# Nanobody substitutions against UPF0102 protein IMX26_04415

The target is the bacterial UPF0102 protein IMX26_04415: MSYNIVLGARGEKLACKYLKHKGYKIIETNFRCKLGEIDIIAEHRDTLVFVEVKTRTGDKYGLPQEAITNHKKLKIKRTAQFYMASKHIDMQLFLFRFDCIALVLKKGSNRPEYFRHIKNIYL

The starting nanobody, numbered sequentially along its chain: QVQLQESGGGLVQPGGSLRLSCAASGDSFSDYIMGWYRQAPGHQRELVAVKYLYGGTRYTESVKGRFTISRDNARKMVYLQMNSLKPEDTAVYYCNAVLSLRIPIRVGSGNYWGQGTQVTVSS

Computed backbone of the complex, before any changes:
Amino acid sequence: MSYNIVLGARGEKLACKYLKHKGYKIIETNFRCKLGEIDIIAEHRDTLVFVEVKTRTGDKYGLPQEAITNHKKLKIKRTAQFYMASKHIDMQLFLFRFDCIALVLKKGSNRPEYFRHIKNIYL
Amino acid sequence: QVQLQESGGGLVQPGGSLRLSCAASGDSFSDYIMGWYRQAPGHQRELVAVKYLYGGTRYTESVKGRFTISRDNARKMVYLQMNSLKPEDTAVYYCNAVLSLRIPIRVGSGNYWGQGTQVTVSS
Repeated sequence: MSYNIVLGARGEKLACKYLKHKGYKIIETNFRCKLGEIDIIAEHRDTLVFVEVKTRTGDKYGLPQEAITNHKKLKIKRTAQFYMASKHIDMQLFLFRFDCIALVLKKGSNRPEYFRHIKNIYL
Repeated sequence: QVQLQESGGGLVQPGGSLRLSCAASGDSFSDYIMGWYRQAPGHQRELVAVKYLYGGTRYTESVKGRFTISRDNARKMVYLQMNSLKPEDTAVYYCNAVLSLRIPIRVGSGNYWGQGTQVTVSS
């Protein structure tokens, strides 16, 4: 298993742990379809939350959330719409939002050097 | 499984008030998103108000400030207080229950409707 796959899996595990601690219920992780992928799908109170997790080592190249391009944002949005349609979720009735969790890990450490949960990234 | 029965409709003068009630029977009432919809002759059914599980609300624009949705989970009741009624509010009003996303739908739709109660606003 490559280093980048292991790093991403560690970041997602930490993000899920954080979300559960904050009262989120994890519905699904690593949802994939022909249109793209979503790292975490969760529910918080009355809201369905689609979460992108960005994990890096070191902070030399800027913070992880700065790497989300307009193209990536559109891809995540279309993937979430497909997910909701496939689950028969009425987007006119149910509340939903898109979040980013950005974190920086030191090699060999489970403690993030940087952690930020950014809500509503597609307002 | 939920059964819904509306009451409180009637004839009222413009500027008047009515309070609609929706009595639910069955288990798990607190797991449902509760709503009021209305349908006037020759029109499609439209959302009027929604009461979410954690206290959130949504109203169609034409009723904001005049209508208030509330729920009582212990009594399995949903209410719609309608003030400053206008002729345009004339419709059959329906109670609706939609199962929350955190409860898997295994059998049935998870979406239930009452039979409706007539509200007529006329001088």

None of these binders has been made or assayed, so every structure and binding effect is a prediction.

## V98→M

V98→M, in the binder's CDR3, scores below the starting design. Valine rests against target L93 and F94, whereas the methionine mutant has no reliable docked structure. The longer side chain may not fit this hydrophobic spot.

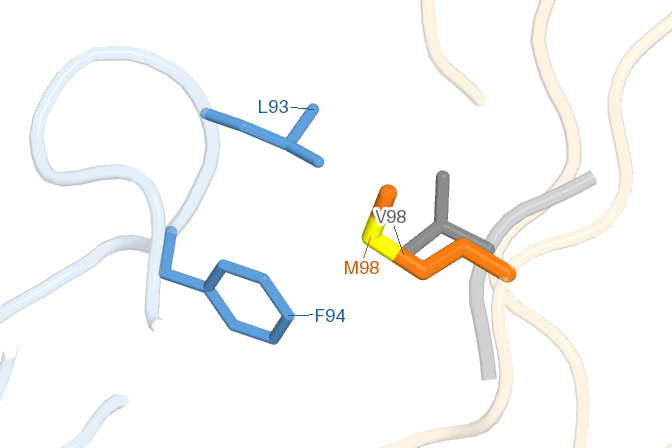
V98→M beside target L93 and F94, with the old side chain gray, the new one orange and target residues blue. Only one of the repeated predictions is pictured each time, with dashes for its possible hydrogen bonds; a bond that most other predictions lack is treated as absent in the text.

## Y54→F

Y54→F in CDR2 is predicted to be tolerated, scoring about level with the start, which remains the incumbent. Both rings lie against target R45 and D46, and the backbone hydrogen bond to D46 persists. The hydroxyl appears dispensable.

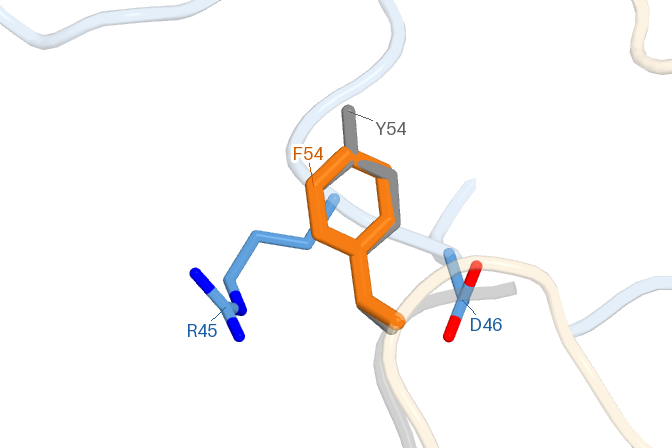
Y54→F with target R45 and D46.

## S30→D, Y54→R and L99→P

Together, S30→D, Y54→R and L99→P score far below the incumbent. Binder S30, in CDR1, has no stable contact to lose, and L99, in CDR3, only grazes target F94. Arginine puts a positive charge near target R45, and proline may distort CDR3, but no dependable complex emerges to show which matters.

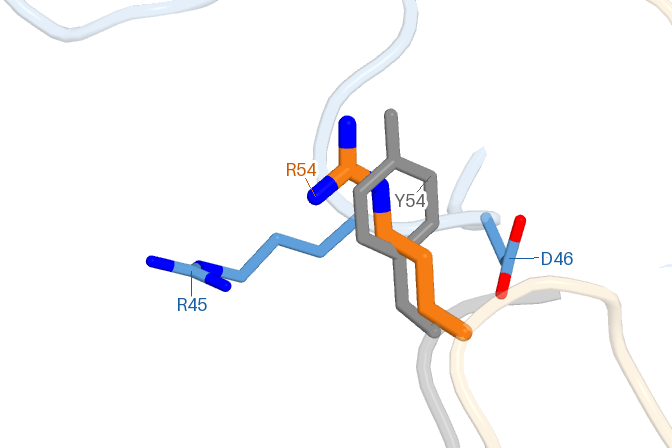
Y54→R near target R45 and D46.

## Y54→N

On its own, Y54→N is predicted to be severely damaging, and the mutant cannot be placed with confidence. Short, polar asparagine may offer too little surface to cover target R45 and D46 as tyrosine and phenylalanine do.

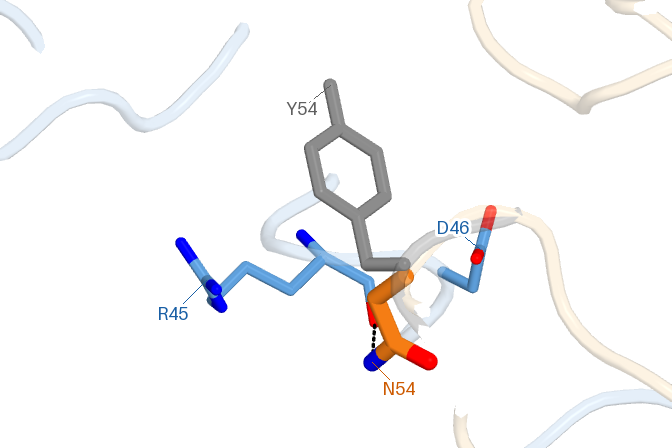
Y54→N alongside target R45 and D46.

## Y52→W

The CDR2 substitution Y52→W scores far below the incumbent. Tyrosine sits against target D46 and L95 and hydrogen-bonds to the backbone of target L93. Tryptophan yields no trustworthy binding mode, perhaps because its double ring is too bulky here.

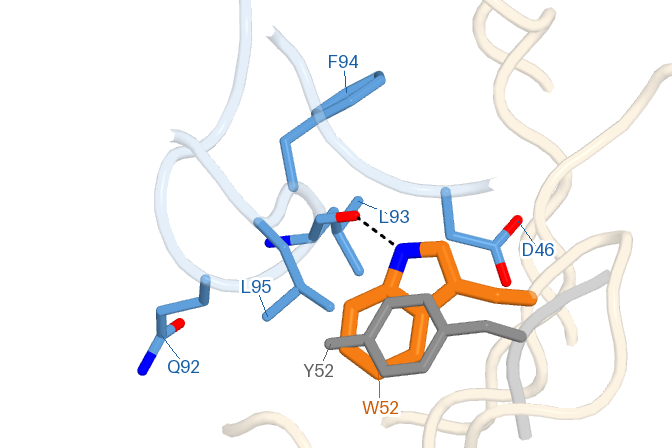
Y52→W among target D46, L93, F94 and L95.

## S100→R and P104→L

The CDR3 pair S100→R and P104→L scores above the starting design and becomes the incumbent. Serine only brushes target E43, while arginine forms a salt bridge with it. Proline has no lasting contact, while leucine meets target F94. Binder R102 also settles against target K25, and binder I105 against target I27 and I89. Charge pairing and hydrophobic burial could both contribute.

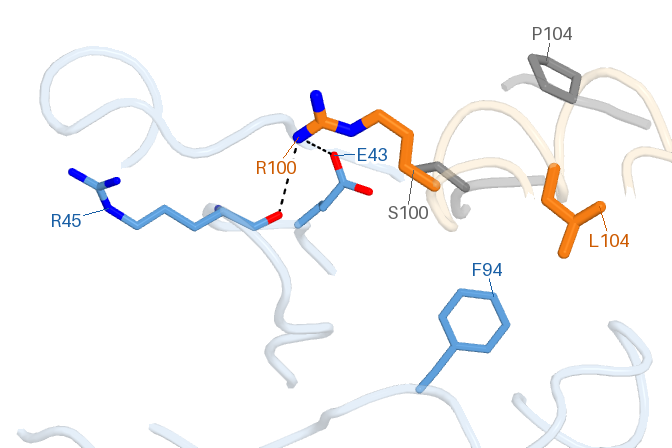
S100→R and P104→L with target E43, R45 and F94.

## G55→L and I105→R

Combining G55→L in CDR2 with I105→R in CDR3 is predicted to be highly damaging. Unlike glycine, leucine packs against target D46 and L95, and it adds a backbone hydrogen bond to D46. However, arginine gives up isoleucine's contacts with target I27, K87 and I89, and binder R102 loses its salt bridge and backbone hydrogen bond to target E43. A positive charge probably suits that greasy, lysine-flanked patch poorly, though neither substitution is tested alone.

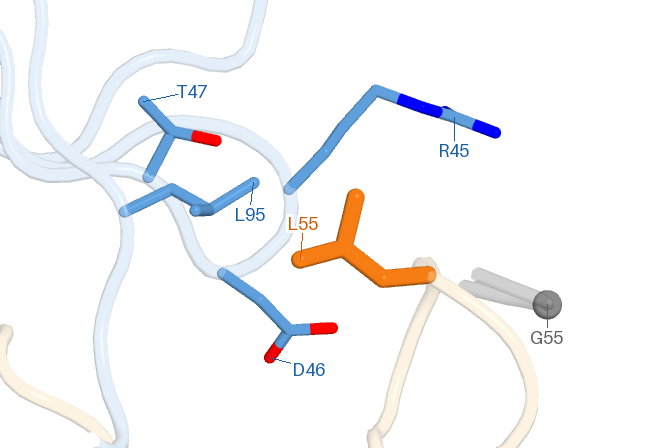
G55→L next to target R45, D46 and L95.

## Y54→E and I105→V

The mutant carrying Y54→E and I105→V scores below the incumbent. Glutamate preserves tyrosine's contacts and adds a salt bridge to target R45. Valine still touches target K87 and I89 but no longer reaches I27. That lost packing may outweigh the new charge pair, or glutamate may sit uneasily beside target D46.

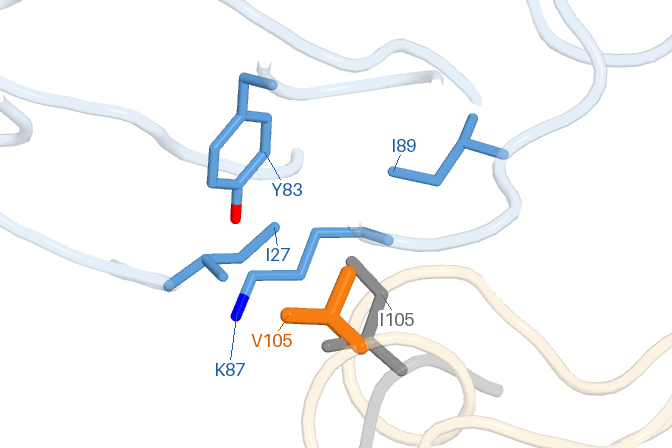
I105→V facing target I27, Y83, K87 and I89.

## G55→R, R58→H and R100→Y

With G55→R, R58→H and R100→Y, the binder scores far below the incumbent. In the incumbent, CDR2 residue R58 hydrogen-bonds to the backbone of target Q92, and R100 pairs with target E43. Tyrosine cannot form that salt bridge, and arginine adds considerable bulk at 55. Without a credible docked model, the cause stays open.

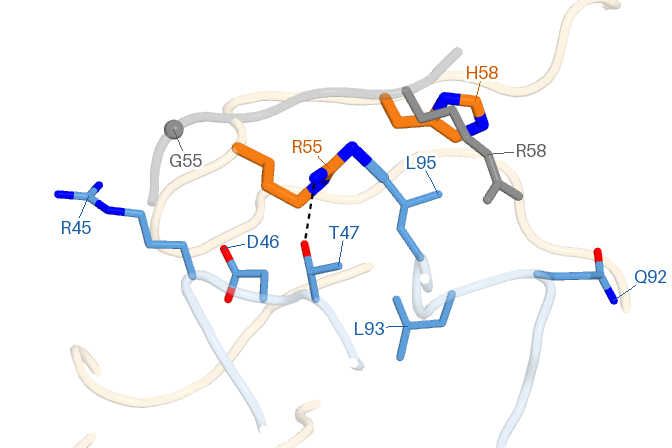
G55→R and R58→H near target R45, D46, Q92 and L93.

## I33→Y, Y54→K and G55→A

The set I33→Y, Y54→K and G55→A is predicted to be advantageous and is carried forward. In CDR1, tyrosine keeps isoleucine's contact with target F94 and also packs against and hydrogen-bonds to target D46. Lysine still lies along target R45 and D46, now with backbone hydrogen bonds to both, so an aromatic ring is not essential at 54 in this setting. Alanine adds a backbone hydrogen bond to D46, which glycine hardly touches.

Binder L101 gains contact with target E43, while binder R102 loses its backbone hydrogen bond there. The richer network around target D46 plausibly explains the gain, with credit going to the set as a whole.

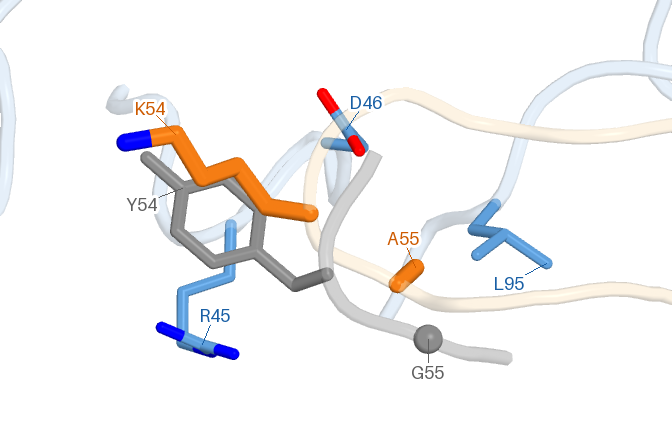
Y54→K and G55→A with target R45, D46 and L95.

## L101→V

L101→V in CDR3 scores above the incumbent and replaces it. Valine touches the same target residues as leucine (E43, L48, I89 and F94), and binder R102 recovers its backbone hydrogen bond to E43. The smaller side chain may let the loop seat more closely.

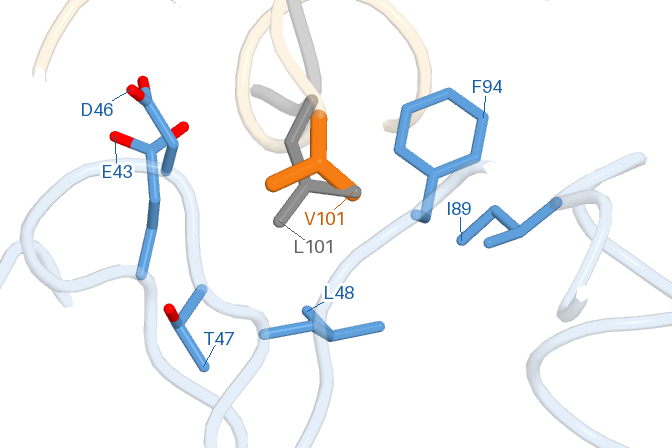
L101→V surrounded by target E43, L48, I89 and F94.

## R58→A

R58→A is predicted to be tolerated, with no clear gain, so the incumbent stays. Arginine's hydrogen bonds to the backbone of target Q92 and L93 disappear, and alanine makes no persistent contact. Those bonds seem to contribute little.

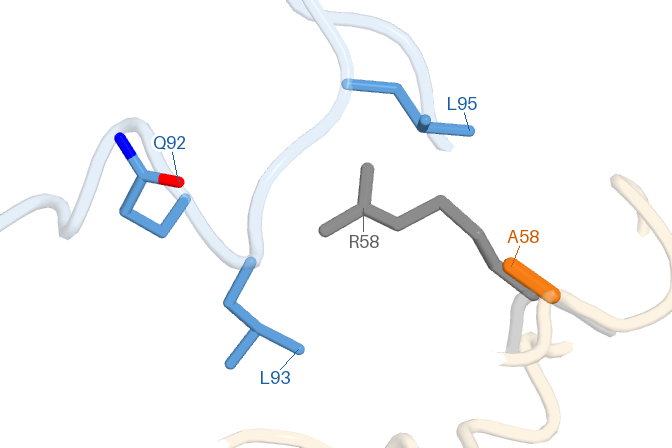
R58→A opposite target Q92, L93 and L95.

## R58→Y, R102→Y and L104→D

The triple mutant R58→Y, R102→Y and L104→D scores far below the incumbent. Y58 loses its target contacts, but so does the tolerated alanine, which points toward CDR3. There, Y102 still lies against target K25, I27 and E43 but lacks the salt bridge and backbone hydrogen bond to E43. Charged D104 abandons the hydrophobic contact with target F94. Either loss could be costly.

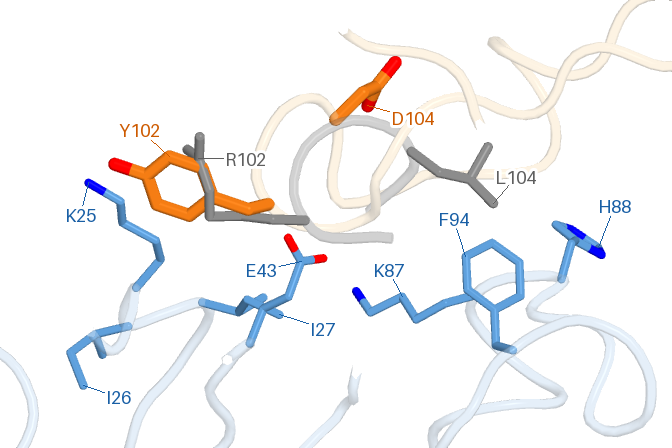
R102→Y and L104→D with target K25, I27, E43 and F94.

## Y52→F

Y52→F scores roughly even with the incumbent and is not adopted. Phenylalanine keeps the packing against target D46 and L95 but cannot hydrogen-bond to the backbone of target L93. Given the tryptophan result, ring size seems more important than the hydroxyl.

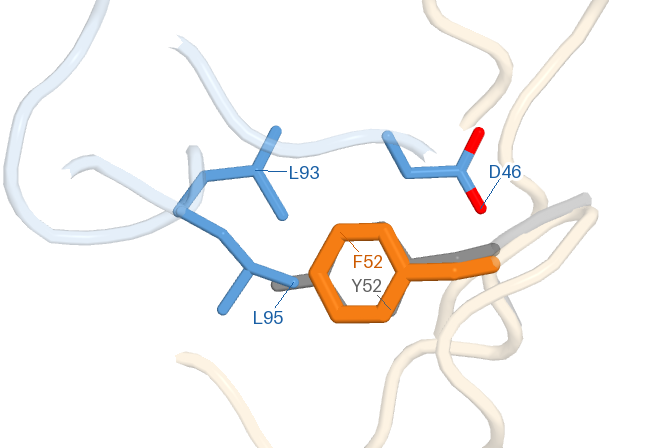
Y52→F against target D46, L93 and L95.

## Y52→F, L53→G and R58→I

Making Y52→F, L53→G and R58→I together is predicted to be damaging. F52 now lies against target L93, F94 and L95 and leaves D46, G53 loses leucine's backbone hydrogen bond to target D46, and I58 makes no stable contact. Binder Y37 and W113 meet target L93 as binder V50 leaves it, and the R100 salt bridge and R102 backbone hydrogen bond to target E43 vanish. Since Y52→F and R58→A are each tolerated, flexible glycine is a plausible but unproven cause of this shift.

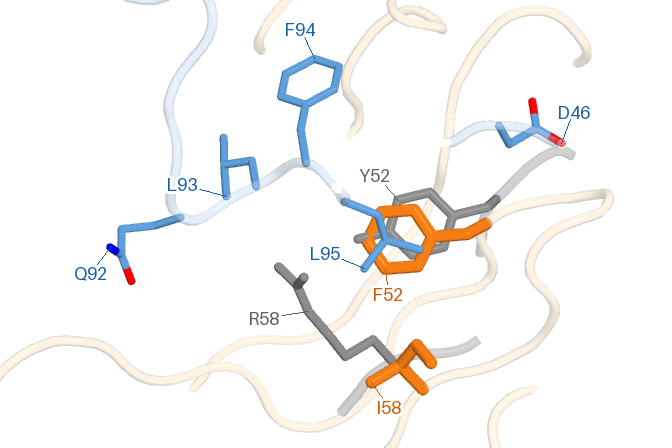
Y52→F and R58→I near target D46, Q92, L93, F94 and L95.

## A55→P, R100→K and I105→P

A55→P, R100→K and I105→P jointly score far below the incumbent, with no convincing bound structure. Proline lacks the amide hydrogen that A55 may donate to target D46. Lysine keeps the charge at 100 but has less reach toward target E43. Proline at 105 could bend CDR3 away from isoleucine's partners, target I27, Y83, K87 and I89. These effects cannot be separated.

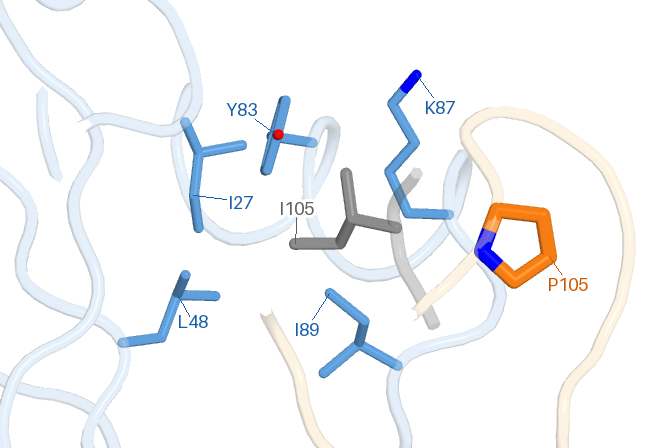
I105→P, overlaid on the earlier design's pose, with target I27, Y83, K87 and I89.

## What the target wants from a binder

The best design carries I33→Y, Y54→K, G55→A, S100→R, L101→V and P104→L. It scores far above the start and has a confidently modelled interface.

Its sequence: QVQLQESGGGLVQPGGSLRLSCAASGDSFSDYYMGWYRQAPGHQRELVAVKYLKAGTRYTESVKGRFTISRDNARKMVYLQMNSLKPEDTAVYYCNAVLRVRILIRVGSGNYWGQGTQVTVSS

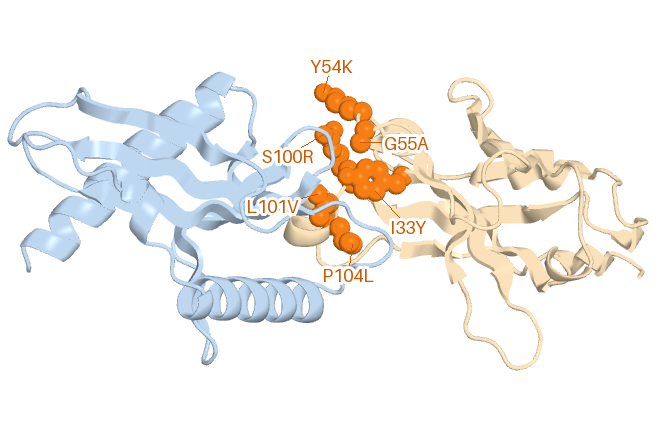
The final complex, with the target pale blue, the binder pale orange and side chains that differ from the start as orange spheres.

Around target R45 and D46, the predictions favor backbone hydrogen bonds from binder positions 53 to 55, supported by tyrosine at 33. Position 52 suits tyrosine or phenylalanine. Position 54 accepts either ring, or lysine in the company of Y33 and A55.

At target E43, they favor salt bridges from binder arginines at 100 and 102. The target's hydrophobic surface suits aliphatic side chains: binder V50 on L93, V98 on L93 and F94, V101 on L48, I89 and F94, L104 on F94, and I105 on I27, Y83 and I89. Binder R58 appears optional.

The predictions disfavor tryptophan at binder position 52, asparagine at 54 and methionine at 98. Evidence from combined substitutions also cautions against glycine at 53, charges at 104 or 105, new prolines in the binding loops and replacing the arginines that pair with target E43.